The target, ribosomal protein S6 from Wallemia (possibly one domain of it): MSYDAISIIACFFQGQIKMPLYNILCVAAHYPEIAPIRELLKTTTQIINNGGGLIKNVDYWGTQTLPNKMIRHQQIYDKGDYVHMSFLASPPLLKNVNNLLKLDPRVIRWQTTKEKM

The starting antibody Fv: VH: QVQLVQSGAEVKKPGSSVKVSCKASGGTPRPYVVHWVRQAPGQGLEWMGEIIFVSGLTDYNQRFKGRVTITADESTSTAYMELSSLRSEDTAVYYCARGVQRGIGIVIDIWGQGTLVTVSS VL: DIVMTQTPLSLSVTPGQPASISCRSSQSLEFIYGDQQLHWYLQKPGQSPQLLIYEASNRYSGVPDRFSGSGSGTDFTLKISRVEAEDVGVYYCMQSLRLPFTFGQGTKLEIK

This is the structural model for those sequences.
């Protein structure tokens, strides 16, 4: 790799524009064991890390009875496990995270908000 | 390797303000957090606050009740901590430190050399 | 705030002998999938703190293998298998689970 190519790469990474802070509130299917929720969190955080993001906070709010039964992936749920995540990500990385959650059978619902700073 | 170099020692009067700088050299393109921690003479360590360098997002220890302002200048890779309304009990060594993500947590791995701030009449 | 309590606060050790420092937190420091948000630092005389152990049990790069960490939840231990003269200083545990980050009171290690 030439000196010019190395310099261009370094400037590009150092010149990254501020990444927005996002919050995701995720409602996951409730399982008798915690392992499926742990796996969901590991997969999601790995996508964020590998995409150059930064995890600020992950909170598990526990199992709650849903105010209305929800249907997702052709199943009916009356309980869900609530997880809140705060992270920095580029908009393309957020799109990848949303796609992960959309396709994951453990995810009933999620809501993404962008934090104003 | 990564180094954090802080501004020099300061002597201040009660009621004034101090602004300590922390310049990062070396490092990685990944986002990181700059933390500020102080240590009064002969005492332990007290976390003051942080700034996430790439976003400008800050969080503060409520014990300082708005007396602390942390900022960053991305163009110079420098973070700043300003402590206002200084009191004699604010005499301490002030450290900046780098936090990086490992797994889903933040780990403080590199510390600046410290800046002694003395508040005396 | 999560309160971090270290014991002992002072430790005097003959060179070559083991040392053990305990850290207890007022709340569990475990993330949901098992990572412990507990770290150990050494501050040698006249120096800045330096990271020894992160996430309870992982040695930081360049830290000798005589240092080890263990524990989970609310109880954590730092062990030095054979204390050397360069290990003198104050040891701190710190939690990074919730803001504000908080430190133990420190354990001063001295050589007899």
């Amino acid at each position: 790799m030439s000196y010019d190519a190395i310099s261009i790469i370094a400037c590009f990474f150092q010149g990254q524009i501020k990444m927005p802070l996002y919050n995701i509130l995720c409602v996951a299917a409730h399982y008798p064991e915690i392992a499926p929720i742990r796996e969901l969190l590991k997969t999601t955080t790995q996508i964020i890390n590998n995409g150059g993001g930064l995890i600020k906070n992950v909170d598990y709010w526990g199992t709650q009875t849903l105010p209305n039964k929800m249907i997702r992936h052709q199943q009916i749920y009356d309980k869900g496990d609530y997880v809140h995540m705060s992270f920095l990500a580029s908009p393309p990385l957020l799109k990848n995270v949303n796609n992960l959650l959309k396709l994951d059978p453990r995810v009933i619902r999620w809501q993404t908000t962008k934090e104003k700073m | 390797q990564v180094q954090l170099v802080q501004s020099g020692a300061e002597v201040k009067k009660p009621g004034s303000s101090v602004k300590v700088s922390c310049k990062a050299s070396g490092g990685t393109p990944r986002p990181y957090v700059v933390h500020w921690v102080r240590q009064a003479p002969g005492q332990g360590l007290e976390w003051m606050g942080e700034i996430i360098f790439v976003s400008g997002l800050t969080d503060y220890n409520q014990r300082f009740k708005g007396r602390v302002t942390i900022t960053a200048d991305e163009s110079t890779s420098t973070a700043y901590m300003e402590l206002s309304s200084l009191r004699s009990e604010d005499t301490a060594v002030y450290y900046c430190a780098r936090g990086v993500q490992r797994g889903i947590g933040i780990v403080i791995d590199i510390w600046g050399q410290g800046t002694l701030v003395t508040v005396s009449s | 705030d999560i309160v971090m309590t270290q014991t002992p606060l002072s430790l005097s050790v003959t060179p070559g002998q083991p040392a053990s420092i305990s850290c207890r937190s007022s709340q569990s420091l475990e993330f949901i999938y098992g990572d412990q948000q507990l770290h150990w630092y050494l501050q040698k005389p006249g120096q800045s703190p330096q990271l020894l152990i992160y996430e309870a049990s992982n040695r930081y790069s360049g830290v000798p293998d005589r240092f080890s960490g263990s524990g989970s939840g609310t109880d954590f231990t730092l062990k030095i298998s054979r204390v050397e003269a360069e290990d003198v200083g104050v040891y701190y545990c710190m939690q990074s689970l919730r803001l504000p980050f908080t430190f133990g009171q420190g354990t001063k290690l001295e050589i007899k």

The site spans a helix carrying R38, L41, K42, T45 and N49, and strands carrying L54, I55, K56, V58, Y60 and L88. In the starting design, CDR-L1 sits by R38 and L41, CDR-H3 reaches T45, N49 and I55, and CDR-H2 covers K56 and L88. Antibody residues are marked VH or VL and numbered sequentially along each chain, while unmarked residues belong to the target.

All structures and binding effects here are computed predictions, and none has been measured. Each variant is built on the baseline, the best design so far, and compared with it.

## Variant 1: VL Y33L

VL Y33, in CDR-L1, lies against R38 and K42 on the helix. With leucine in its place, the design is more likely to bind, by the model, and becomes the baseline. The leucine keeps the R38 contact and trades K42 for L41. A compact aliphatic side chain may fit better against the hydrophobic surface between the two basic residues.

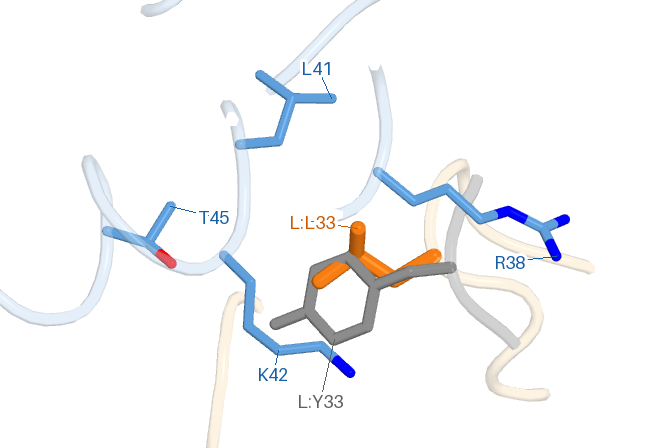
VL Y33L, with the old side chain in gray, the new one in orange and target residues R38, L41, K42 and T45 in blue. Here and below, any dashes link polar atoms that lie close in one sampled model; the description keeps to bonds found in a majority of the models.

## Variant 2: VL L33R

The same leucine, resting on R38 and L41, now becomes arginine. This is predicted to be severely damaging, and the leucine stays. The model cannot place the antibody reliably, so there are no new contacts to read. A positive charge next to R38 and K42 is a plausible cause.

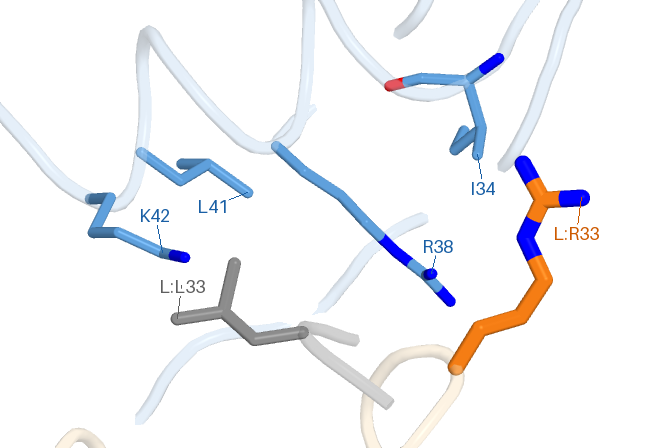
VL L33R laid onto the earlier design's pose, near I34, R38, L41 and K42.

## Variant 3: VH P31L + VH E50R

VH P31 in CDR-H1 touches G52, while VH E50 in CDR-H2 has no consistent target partner. By the model, the double mutant is far less likely to bind, so it is dropped. No dependable pose emerges. Reversing a charge in the loop that faces K56 could be costly, but the two mutations cannot be separated here.

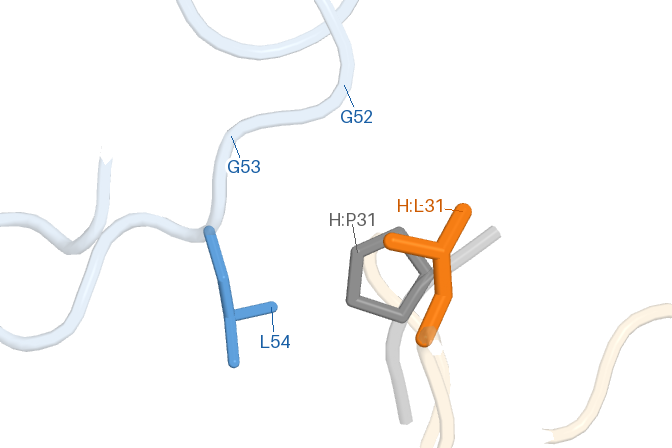
VH P31L beside G52, G53 and L54.

## Variant 4: VH S55G

Glycine removes the small CDR-H2 side chain that meets L88. The mutation is predicted to be damaging, and serine is kept. The glycine only grazes M117, and a new contact between VH P31 and M19 does not appear to compensate. Lost packing on L88 or a looser loop could explain the decline.

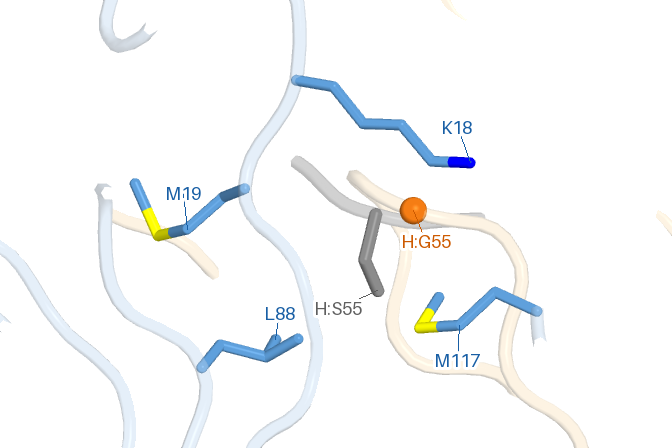
VH S55G with K18, M19, L88 and M117.

## Variant 5: VH P31N

This time the proline against G52 changes alone, to asparagine. The model predicts that it is tolerated, with no gain to move the baseline. Asparagine brushes G52 and L54. Elsewhere, VH E50 gains a salt bridge to K56 and VL I32 reaches I34, while VL F31 leaves V58. These shifts may cancel out, and proline itself seems dispensable.

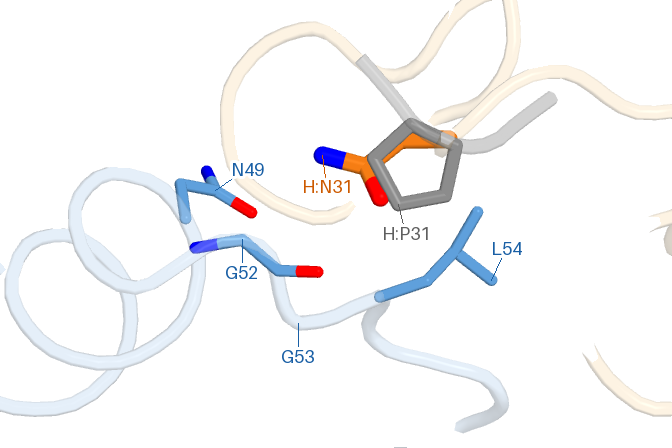
VH P31N near N49, G52, G53 and L54.

## Variant 6: VL F31W + VL I32G

Two CDR-L1 neighbours change together. VL F31 leans on V58, and VL I32 contacts L41, V58 and Y60 while its backbone hydrogen-bonds to R38. The pair is predicted to be highly damaging and is discarded. The pose becomes too uncertain to interpret. Glycine may leave the hydrophobic patch uncovered, or tryptophan may crowd it, but neither is tested alone.

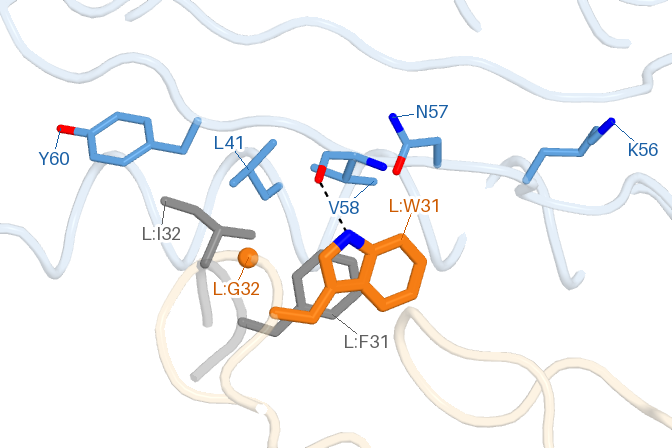
VL F31W + VL I32G with L41, K56, N57, V58 and Y60.

## Variant 7: VH F53P + VL R98K

VH F53 in CDR-H2 makes no lasting target contact, and VL R98 in CDR-L3 forms a salt bridge with the target's D59. Together, the mutations make the design much more likely to bind, by the model, and both enter the baseline.

The proline only skims K18, the lysine gives up the D59 bridge, and VH E50 gains a salt bridge to K56. These contacts hardly explain so large an effect. Proline might hold CDR-H2 in a favorable shape, but the credit belongs to the pair.

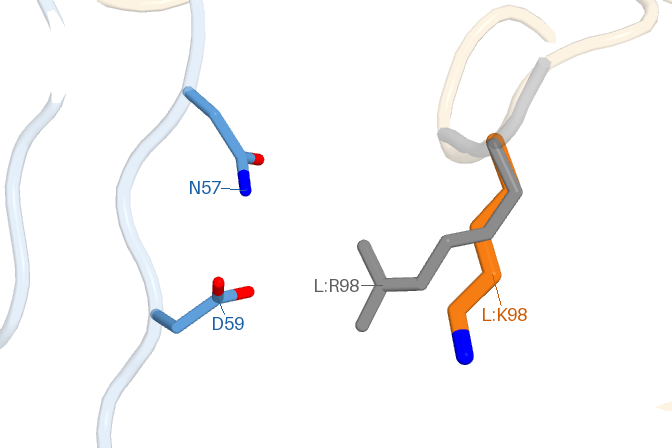
VL R98K near the target's N57 and D59.

## Variant 8: VL F31D

Aspartate replaces the phenylalanine that rests on V58. The change is predicted to be advantageous and is carried forward. The new side chain makes only faint contact with R38, and VL L33 shifts from R38 to K42. A negative charge probably suits this basic stretch of helix, even without a salt bridge of its own.

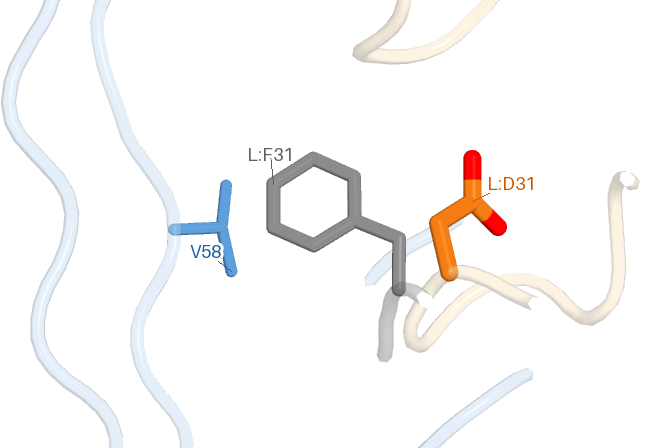
VL F31D beside V58.

## Variant 9: VH Y32S

VH Y32 in CDR-H1 just reaches L54. Shrinking it to serine leaves the design about as likely to bind, by the model, so the baseline holds. Serine finds no regular partner, which suggests that the ring adds little at this interface.

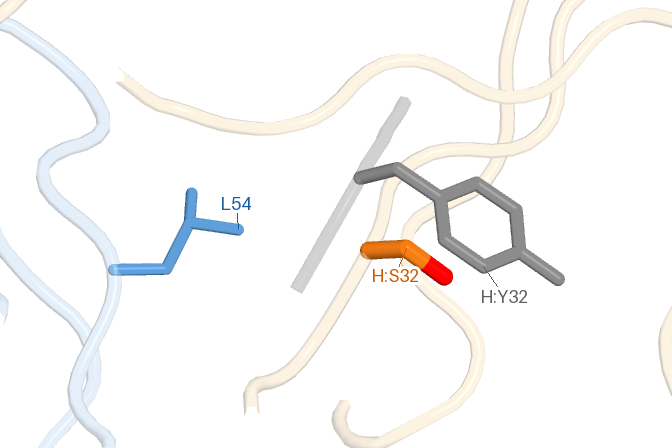
VH Y32S beside L54.

## Variant 10: VL I32W

Tryptophan takes over from the isoleucine that covers L41, V58 and Y60 and bonds to R38 through its backbone. It is predicted to be tolerated, without an advantage, and isoleucine remains. The tryptophan retains the R38 bond and the packing on V58 and Y60, and adds a hydrogen bond to the V58 backbone. However, the L41 contact goes, as does the bond from VH R30 to N49. The patch seems to accept a larger hydrophobic group without rewarding it.

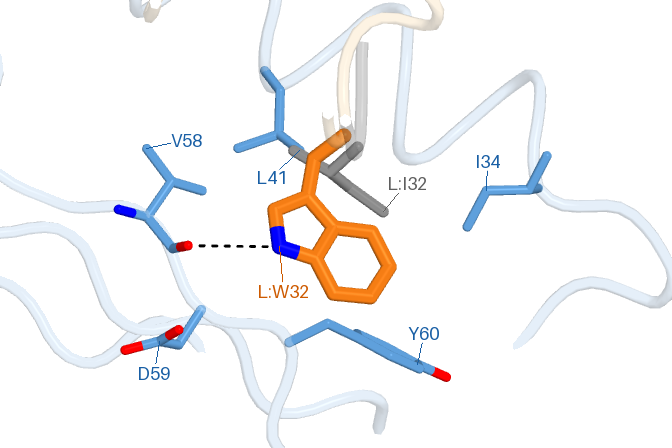
VL I32W among the target's I34, L41, V58, D59 and Y60.

## Variant 11: VH G103Q

VH G103 in CDR-H3 hydrogen-bonds to N49 through its backbone. Glutamine here makes no appreciable difference to predicted binding and is not adopted. The bond survives, and the VH R102 backbone gains one to N49 as VH R30 loses its own. A main-chain contact presumably depends little on the side chain.

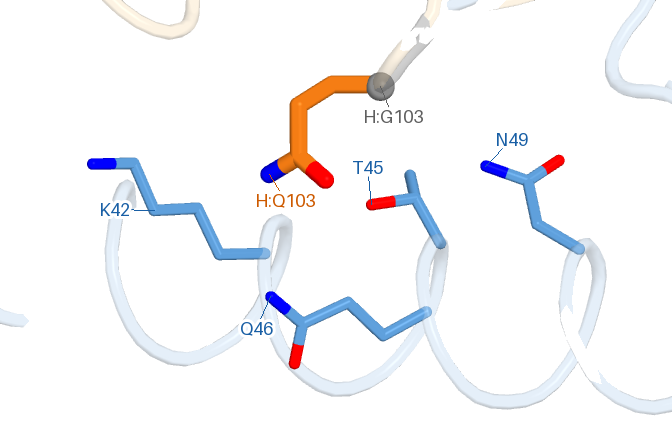
VH G103Q with K42, T45, Q46 and N49.

## Variant 12: VL E30Y

In CDR-L1, tyrosine replaces a glutamate that forms a salt bridge with R38. The predicted effect is neutral, and the baseline keeps glutamate. Tyrosine makes no persistent target contact, so the bridge appears expendable, perhaps because VL D31 still supplies negative charge nearby.

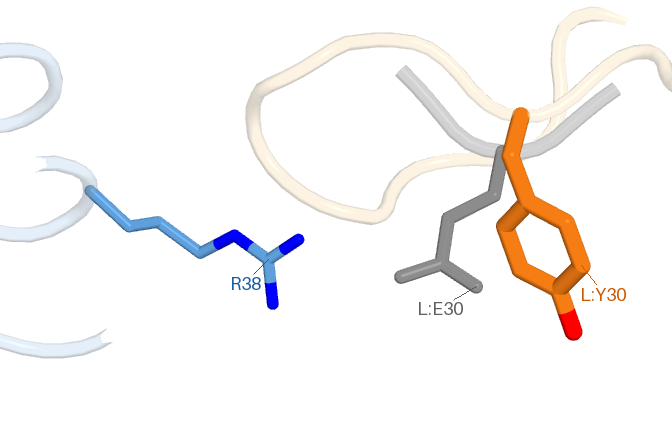
VL E30Y beside R38.

## Variant 13: VH G103T

The glycine whose backbone meets N49 now becomes threonine, a beta-branched residue. By the model, the variant is no more or less likely to bind, and glycine stays. As with glutamine, the backbone bond persists and VH R102 adds one to N49. The loop apparently has room for a side chain here.

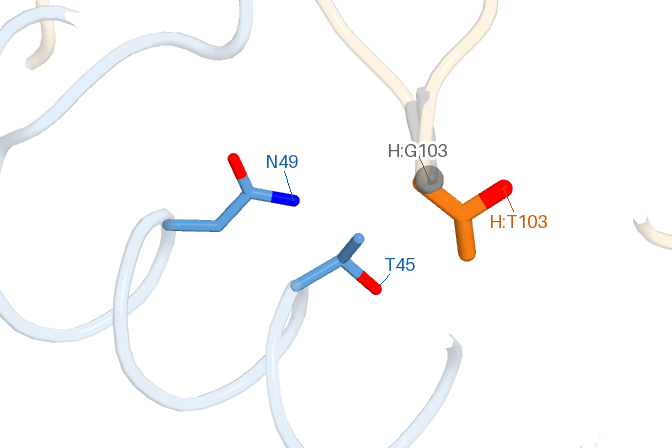
VH G103T near T45 and N49.

## Variant 14: VL Q36P

VL Q36 belongs to CDR-L1 but has no stable contact with the target. Proline is predicted to be tolerated, leaving the baseline unchanged. It also stays clear of the target, which may be why it matters little. A new hydrogen bond from VH R30 to N50 brings no evident benefit.

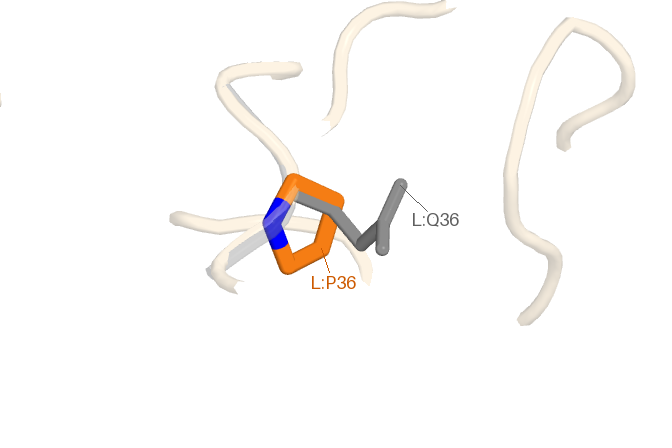
VL Q36P, with no target residue close enough to be drawn.

## Variant 15: VH R30K

VH R30 in CDR-H1 lies along N49 and hydrogen-bonds to its backbone. Swapping it for lysine leaves predicted binding about level, so arginine is retained. Lysine makes only glancing contact with N49 and N50. The arginine's bond looks like a minor contributor, consistent with its loss in variants 10 and 11.

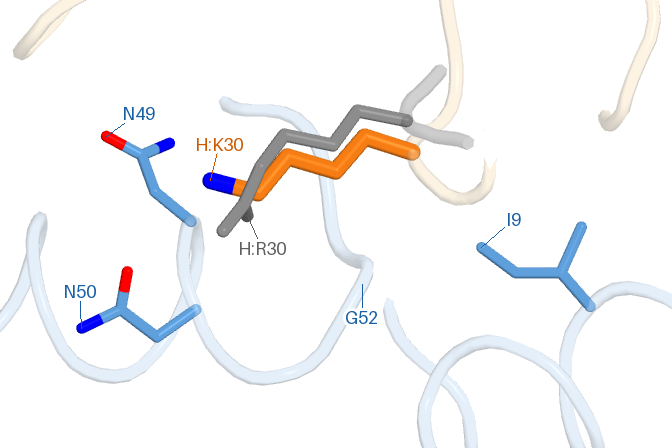
VH R30K with I9, N49, N50 and G52.

## Variant 16: VH V54Q + VL K98N

VH V54 in CDR-H2 packs against M19 and shares a main-chain hydrogen bond with it, while VL K98 has no settled partner. The pair is predicted to be tolerated but no better, and neither is kept. Glutamine preserves the bond without the packing, and asparagine remains unengaged. VH I52 also leaves L54, and VH R30 loses its bond to N49. At M19, backbone pairing may matter more than the side chain.

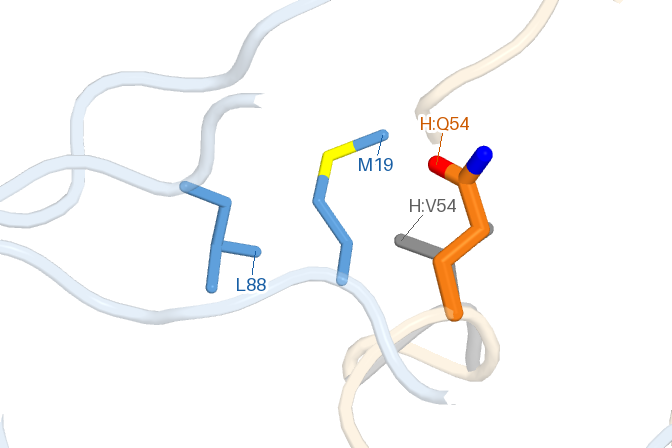
VH V54Q near M19 and L88.

## Variant 17: VH I104V

Valine trims one carbon from the CDR-H3 isoleucine that sits on T45, I55 and V58. The model finds the design about equally likely to bind, and the baseline stands. Valine reaches the same residues, so the extra carbon seems unnecessary.

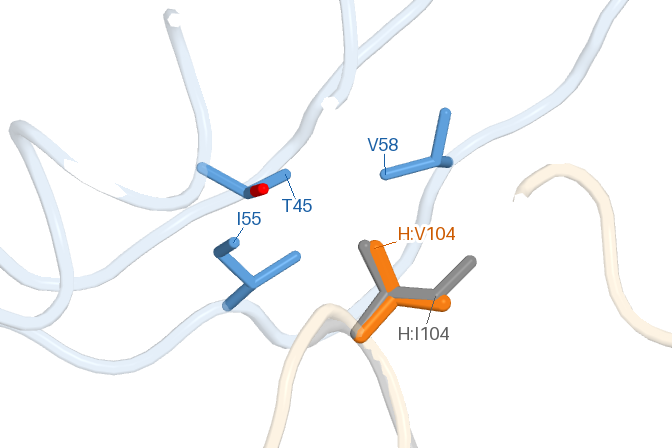
VH I104V against T45, I55 and V58.

## What this target wants

The best design is variant 8, which carries VH F53P + VL F31D + VL Y33L + VL R98K. By the model, it is far more likely to bind than the start, and its interface is predicted with confidence.

Its sequence: VH: QVQLVQSGAEVKKPGSSVKVSCKASGGTPRPYVVHWVRQAPGQGLEWMGEIIPVSGLTDYNQRFKGRVTITADESTSTAYMELSSLRSEDTAVYYCARGVQRGIGIVIDIWGQGTLVTVSS VL: DIVMTQTPLSLSVTPGQPASISCRSSQSLEDILGDQQLHWYLQKPGQSPQLLIYEASNRYSGVPDRFSGSGSGTDFTLKISRVEAEDVGVYYCMQSLKLPFTFGQGTKLEIK

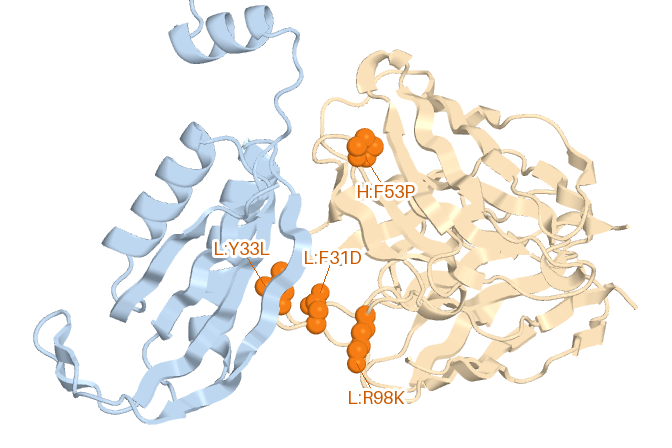
The final complex, with the target in pale blue, the antibody in pale orange and the side chains that differ from the start as orange spheres.

In CDR-L1, the predictions favor hydrophobic cover for L41, V58 and Y60, with negative charge near R38. That means leucine at VL 33, a substantial nonpolar residue such as isoleucine or tryptophan at VL 32, and aspartate over phenylalanine at VL 31.

In CDR-H2, they favor serine over glycine at VH 55, against L88, and proline at VH 53, tested only together with VL R98K. The modelled interface also has the acidic VH E50 and VH D59 paired with K56, and VH Q101 against L54 and I55. Either isoleucine or valine serves at VH 104. VH 54 and VH 103 hydrogen-bond through their backbones and accept the other side chains tried.

The predictions argue against arginine at VL 33, beside the basic helix, and against glycine at VH 55. They also strongly disfavor VH P31L + VH E50R and VL F31W + VL I32G, though neither result can be assigned to a single mutation.